# Minibinder design against a 4-oxalocrotonate tautomerase-like protein

The target is a 4-oxalocrotonate tautomerase-like domain-containing protein from Alteromonadaceae.

Target sequence: MPIVKFHLADKDISDDQIESVIEQATQIYAEVLDSPVERIRVFVDLHAPNLIGVGGKLVSKGGKNAPFFEFIVMKGRTLAQRQAIAEQFTAMLAATLNVDRAEIRGNCYTVEPENWSIAGSLASEIRKAEIEARANAAS

Starting minibinder: SGEVEAEVERIIERVRRARDFREVLEAAIDLMDLAMENGLSLVEEFARVVRARPEYGEKLGIAIEMYLMDGGSVEELIEEAERH

Predicted structure:
Amino acid sequence: MPIVKFHLADKDISDDQIESVIEQATQIYAEVLDSPVERIRVFVDLHAPNLIGVGGKLVSKGGKNAPFFEFIVMKGRTLAQRQAIAEQFTAMLAATLNVDRAEIRGNCYTVEPENWSIAGSLASEIRKAEIEARANAAS
Amino acid sequence: SGEVEAEVERIIERVRRARDFREVLEAAIDLMDLAMENGLSLVEEFARVVRARPEYGEKLGIAIEMYLMDGGSVEELIEEAERH
């Protein structure tokens, strides 16, 4: 349920480095959020160097390699948890990909239960079912 | 399958015998995991837990909503449920 997407340049990056990003991001999420590992999803989007611009300069033409990540957590996760994830993702990317940490950007998206689908059901359906089940048990 | 249904019944019996909210919550988490792994209805299986222990229903609703969304330790889930 915790989800992250990494936007990386397809330049000077190996399959082993991509696997390492996926494994480390999973571990960071599991530790910070106490999330079950089997629920964590990590997506890596490799972008052609001629399709990325930093400061208006293409990576293919000597522009900076500047990873970007978007991570999603439930609304209500503490600022400290969100800061820890952002810091650890940044440090991991810098170390694993040999990129300048100053160029790395990330965004945290929060999601409400009524906007999050799990196996086709909105997470908010749990609270509706709880109310109904309690009412029926009281009959 | 029959093996999954038997495991559901064992978990529901844990819910019935649970001594406190923590024990009910731990059983509910196990049932939600089993349901996700086996394509059972999360909503219907959770409703079974609430019917078995309606006195914990509101706390369970809060905690399991968080668990399904994002996970969390049992301690964190209890804290969230008790804040409301």

All structures and effects on binding described here are computed, and none has been tested in the laboratory.

1. The candidate carrying V50W, in the binder's third helix, comes out ahead of the starting design in the prediction. Valine lies against E130, A133 and R134 on a target helix, while tryptophan covers A129, E130 and A133. Small alanines leave room for a broad ring, which probably buries more of that surface. Binder E58 also gains a salt bridge to target R134, although binder F46, R51 and P54 lose contacts along the helix. This candidate becomes the parent, the design on which further mutations are made.

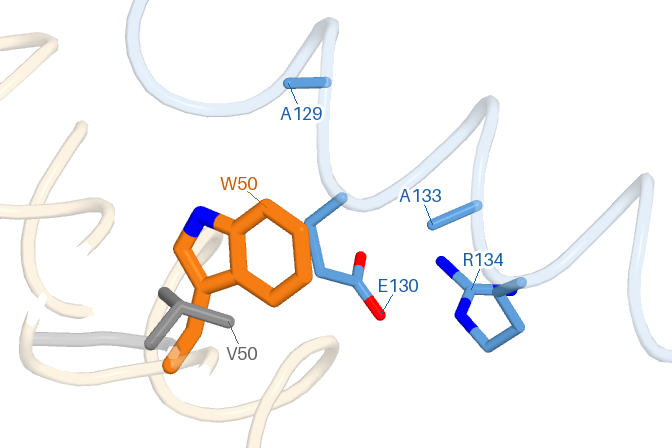
V50W beside target A129, E130, A133 and R134, with the old side chain gray, the new one orange and target residues blue. Throughout, dashed lines are the polar contacts of just the one model drawn; the text follows the consensus of the predictions, so the two can differ.

2. With E58N, in the fourth helix, predicted affinity falls. The glutamate forms a salt bridge with target R134 and hydrogen-bonds through its backbone to E130. Asparagine, shorter and neutral, only grazes this area. A new salt bridge from binder E65 to target R127 apparently does not make up the loss, so E58 stays.

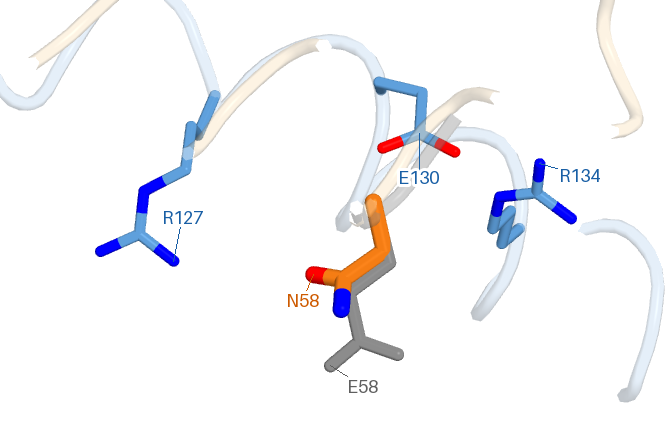
E58N with target R127, E130 and R134.

3. W50Q underperforms the parent in silico. Glutamine gives up the ring's coverage of target A129, E130 and A133 and merely brushes I126 and E130. Despite some new contacts from the binder's fourth helix, this patch seems better served by a broad aromatic face than by a flexible polar chain. Tryptophan is retained.

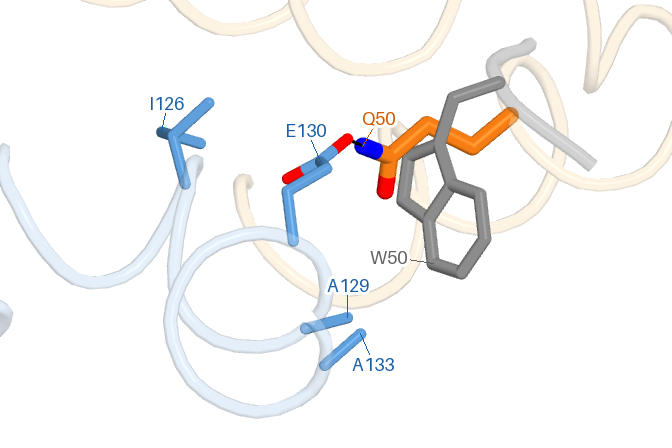
W50Q with target I126, A129, E130 and A133.

4. I62Q, in the fourth helix, comes out behind in the prediction and is dropped. The isoleucine has only a glancing contact with target R127, yet the glutamine candidate cannot be placed reliably on the target. So small a contact does not explain the result.

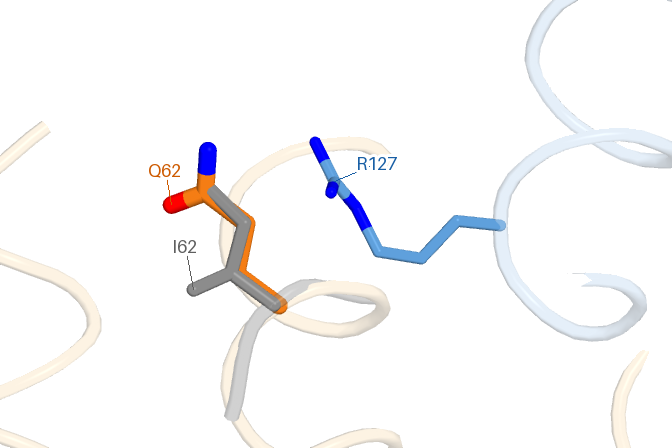
I62Q next to target R127.

5. Predicted affinity falls steeply with M69D, also in the fourth helix. The methionine sits among target M74, V111, P113, W116 and A123, a largely hydrophobic pocket, and the mutation leaves the binding mode uncertain. Aspartate is probably too short to fill the site, and burying its charge would be costly. The parent is unchanged.

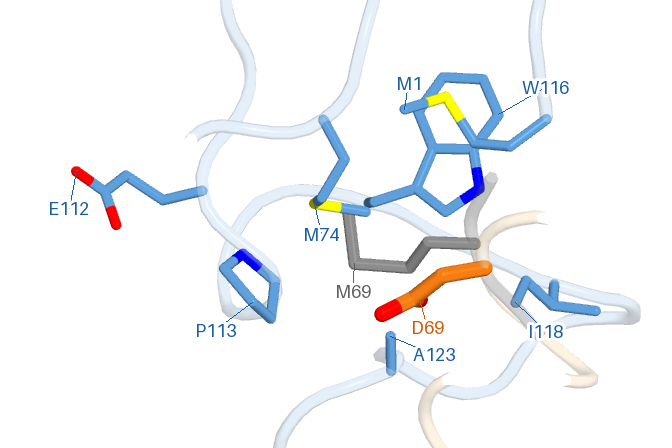
M69D among target M1, M74, E112, P113, W116, I118 and A123.

6. V43G in the third helix and E76R in the fifth, made together, outperform the parent in silico. Glycine gives up most of the valine's contact with target E125. Binder E76 pairs with target R77 and hydrogen-bonds to Q81, but lies close to the like charge of D34. Arginine instead rests against D34 and hydrogen-bonds to the backbone of L33 and D34, at the price of approaching R77. Meanwhile binder M36 moves from target R39 to I118 and A119, and binder L42 gains contact with S121. Relief of repulsion at D34 is plausible, but this comparison cannot divide the credit. Both mutations enter the parent.

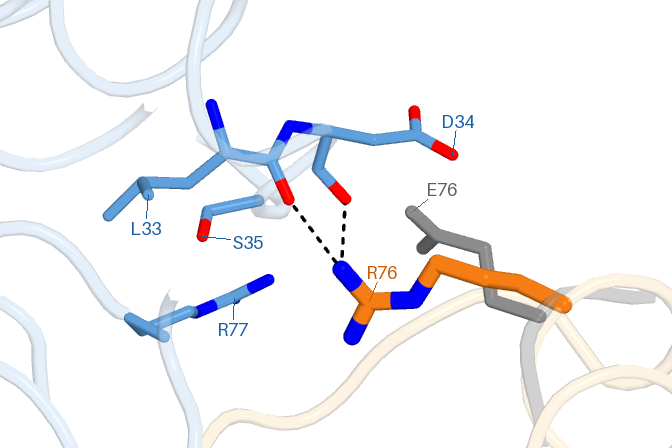
E76R with target L33, D34, S35 and R77, the old binder superposed on the new pose.

7. L68M, in the fourth helix, raises predicted affinity. Both residues make backbone hydrogen bonds to target R39 and W116 and lie against I118 and I126. Methionine loses the contact with A123, while binder E65 gains one with I126. An unbranched chain may settle more easily between the isoleucines, though the contacts offer no clear explanation. M68 is carried forward.

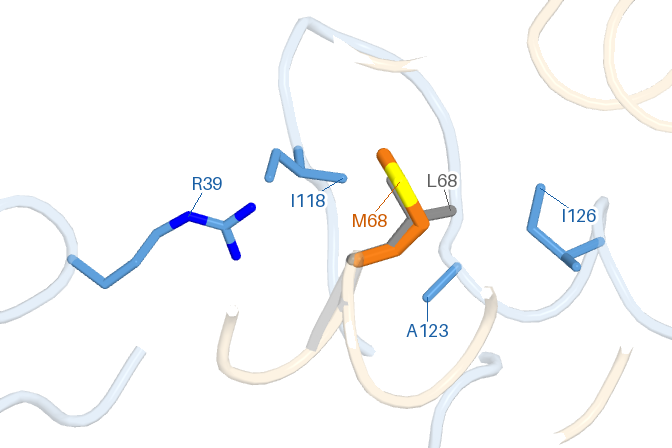
L68M with target R39, I118, A123 and I126.

8. One helical turn away, I64L comes out behind the new parent in the prediction. Isoleucine sits against target I126, whereas leucine hardly reaches it, and binder E65 and M68 lose their contacts with I126 too. Since the two side chains are isomers, shape is the likely issue. I64 stays.

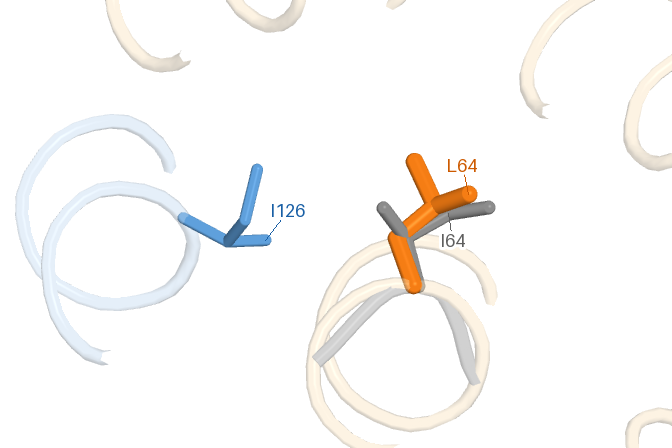
I64L beside target I126.

9. G57W, in the loop before the fourth helix, underperforms by a wide margin in silico and is discarded. The glycine only skims target E130 and R134, and with tryptophan the model finds no dependable arrangement of the complex. The ring may crowd the target helix, or the loop may need a backbone conformation that favors glycine.

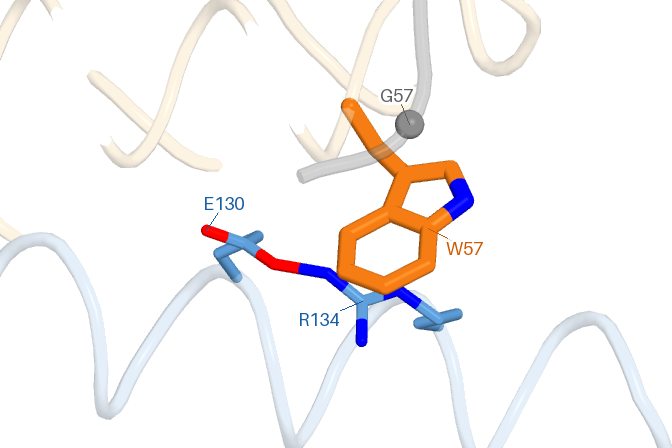
G57W near target E130 and R134, the candidate superposed on the parent's pose.

10. Predicted affinity drops with L42Y, in the third helix. Tyrosine keeps the leucine's contact with target S121, reaches I118 and hydrogen-bonds to its backbone. However, binder M36, E65 and M66 lose their respective contacts with target A119, I126 and M74. The larger ring seems to gain locally while disturbing the wider fit, and leucine is kept.

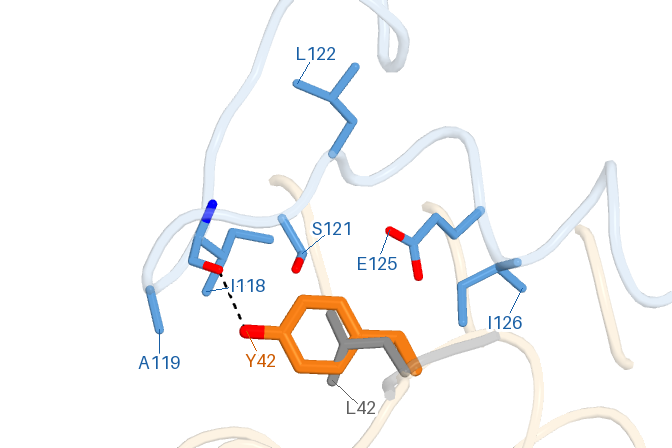
L42Y with target I118, A119, S121, L122, E125 and I126.

11. M69D, now made on the current parent, again comes out far behind in the prediction. Here the methionine occupies the same pocket and also touches target M1, with a hydrogen bond between their backbones. Aspartate once more leaves the pose unresolved, which strengthens the case for a hydrophobic anchor. M69 remains.

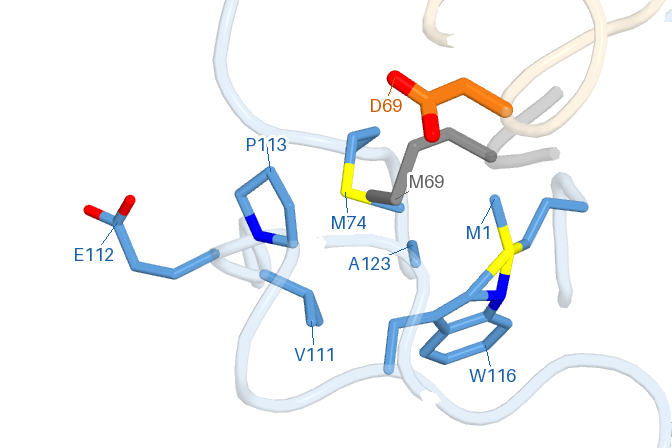
M69D among target M1, M74, V111, E112, P113, W116 and A123.

12. At the next position, D70N sharply lowers predicted affinity. Both side chains lie against target M74, but aspartate also forms a salt bridge with R77. The asparagine candidate gains a backbone hydrogen bond to target S35 and a salt bridge from binder R76 to target D34, apparently without compensating. With size nearly unchanged, the missing negative charge is the likely cause, and D70 is kept.

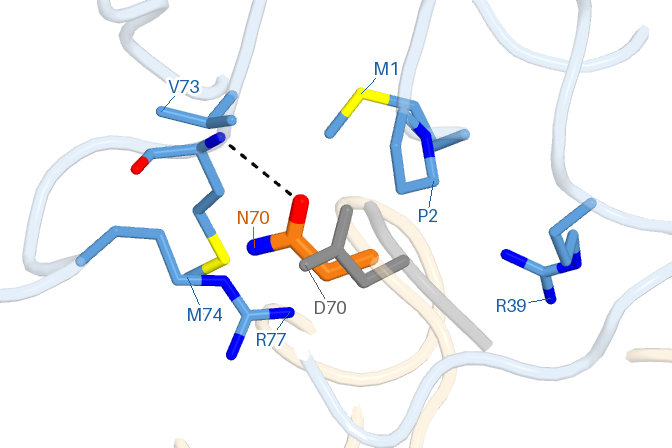
D70N with target M1, P2, R39, V73, M74 and R77.

13. Combining E65R with M68L gives a candidate that greatly underperforms in silico and is set aside. In the parent, binder E65 lies against target P113, I126 and R127, and M68 against I118 and I126. The double mutant has no trustworthy pose. Leucine at 68 was accommodated in candidate 6, which differs from this one only at 65, so suspicion falls mainly on placing an arginine beside target R127.

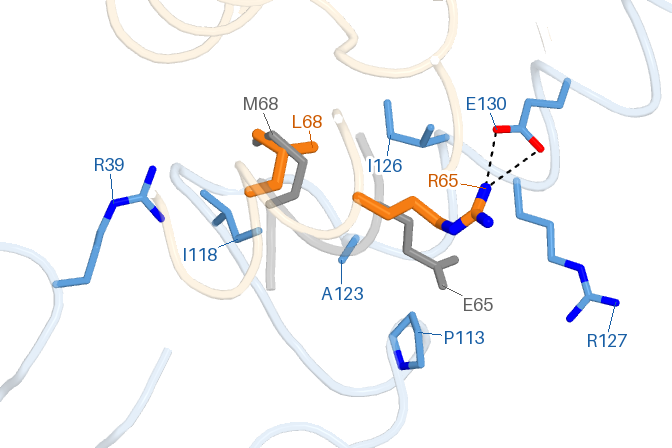
M68L and E65R with target R39, P113, I118, A123, I126, R127 and E130.

14. F46Y, in the third helix, comes out behind in the prediction. Either ring contacts target I126 and E130, and the added hydroxyl finds no hydrogen-bond partner on the target. Backbone hydrogen bonds shift elsewhere, and binder E65 loses touch with I126. The hydroxyl may nudge the interface out of place, though the contacts do not settle this. F46 stays.

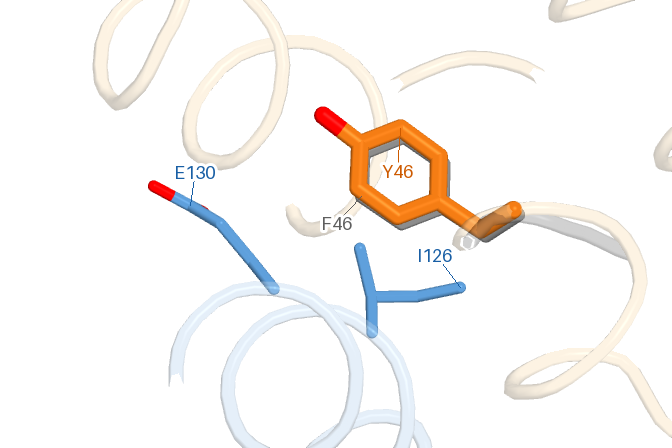
F46Y against target I126 and E130.

15. With F46V, predicted affinity falls a long way. Valine still reaches target I126 but not E130, and binder E65 loses both I126 and R127, although binder M68 picks up S121 and A123. Taken with the tyrosine result, this suggests the site needs the bulk of a ring without a polar tip. The parent keeps its phenylalanine.

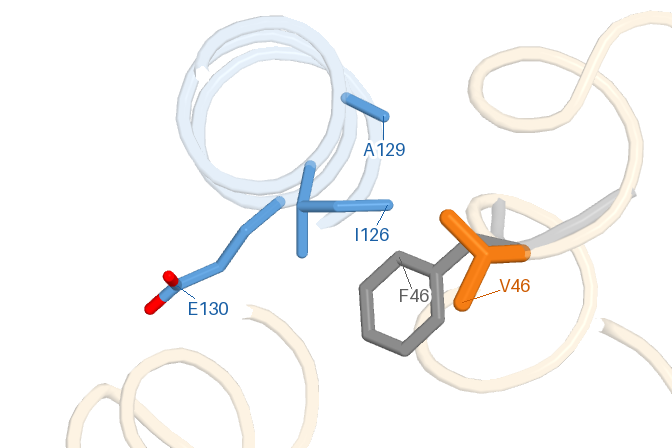
F46V with target I126, A129 and E130.

16. The pair E65P and D70N comes out far behind in the prediction and is not adopted. It replaces the glutamate lying against target P113, I126 and R127 and the aspartate paired with R77, and the binder can no longer be positioned with confidence. D70N alone was already very costly but retained a pose. Proline may add to the damage by distorting the fourth helix.

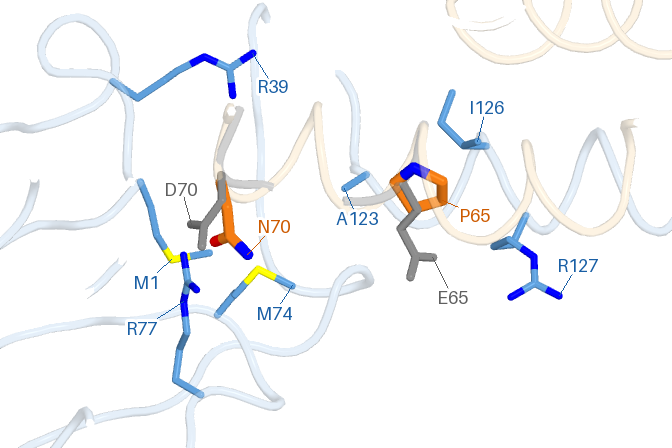
D70N and E65P with target M1, R39, M74, R77, A123, I126 and R127, the candidate superposed on the parent's pose.

17. Restoring the original glutamate with R76E makes predicted affinity fall substantially. In this parent, binder R76 shows only an unfavorable proximity to target R77, so its own contacts do not explain its advantage. Glutamate brings back the like-charge approach to target D34, and binder E65 loses contact with I126. Repulsion from D34 may be the greater penalty. This supports a contribution from E76R in candidate 6, while the effect of V43G alone remains unknown. R76 is retained.

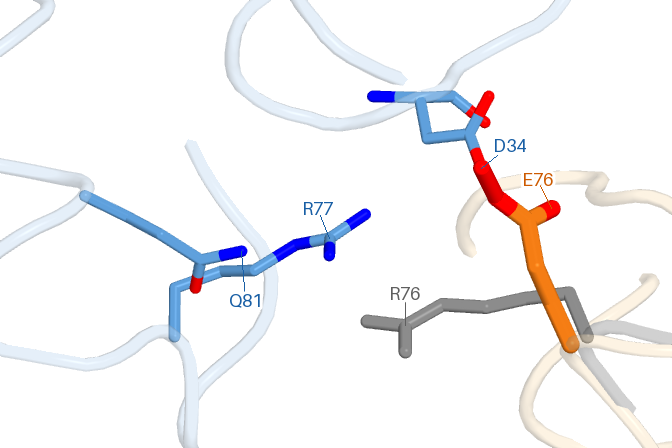
R76E with target D34, R77 and Q81.

The best design is candidate 7, carrying V43G, V50W, L68M and E76R. It comes out far ahead of the starting design in the prediction, with a confidently modeled interface.

Final sequence: SGEVEAEVERIIERVRRARDFREVLEAAIDLMDLAMENGLSLGEEFARVWRARPEYGEKLGIAIEMYMMDGGSVERLIEEAERH

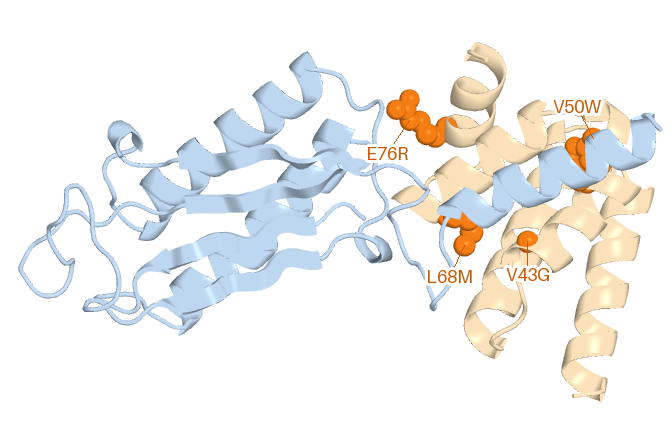
The whole final complex, with the target pale blue, the binder pale orange and side chains that differ from the start shown as orange spheres.

For this target, the predictions favor an interface built around the binder's fourth helix. M69 supplies a long hydrophobic side chain for the pocket formed by target M1, M74, V111, P113, W116 and A123. Methionine is preferred to leucine at binder 68, against target I118 and I126, and isoleucine to leucine at 64, against I126. From the third helix, the models favor phenylalanine at 46 and tryptophan at 50 to cover the target helix running from I126 to A137.

Around this core, the predictions favor aspartate at binder 70 to pair with target R77, glutamates at 58 and 65 near target R134 and R127, and arginine rather than glutamate at 76 near target D34. They argue against burying a charge at 69, neutralizing 70, adding bulk at 42 or 57, shrinking the ring at 46 or giving it a hydroxyl, and placing glutamine at 50 or 62. Arginine and proline at 65 also look unfavorable, although each was tried only alongside another mutation.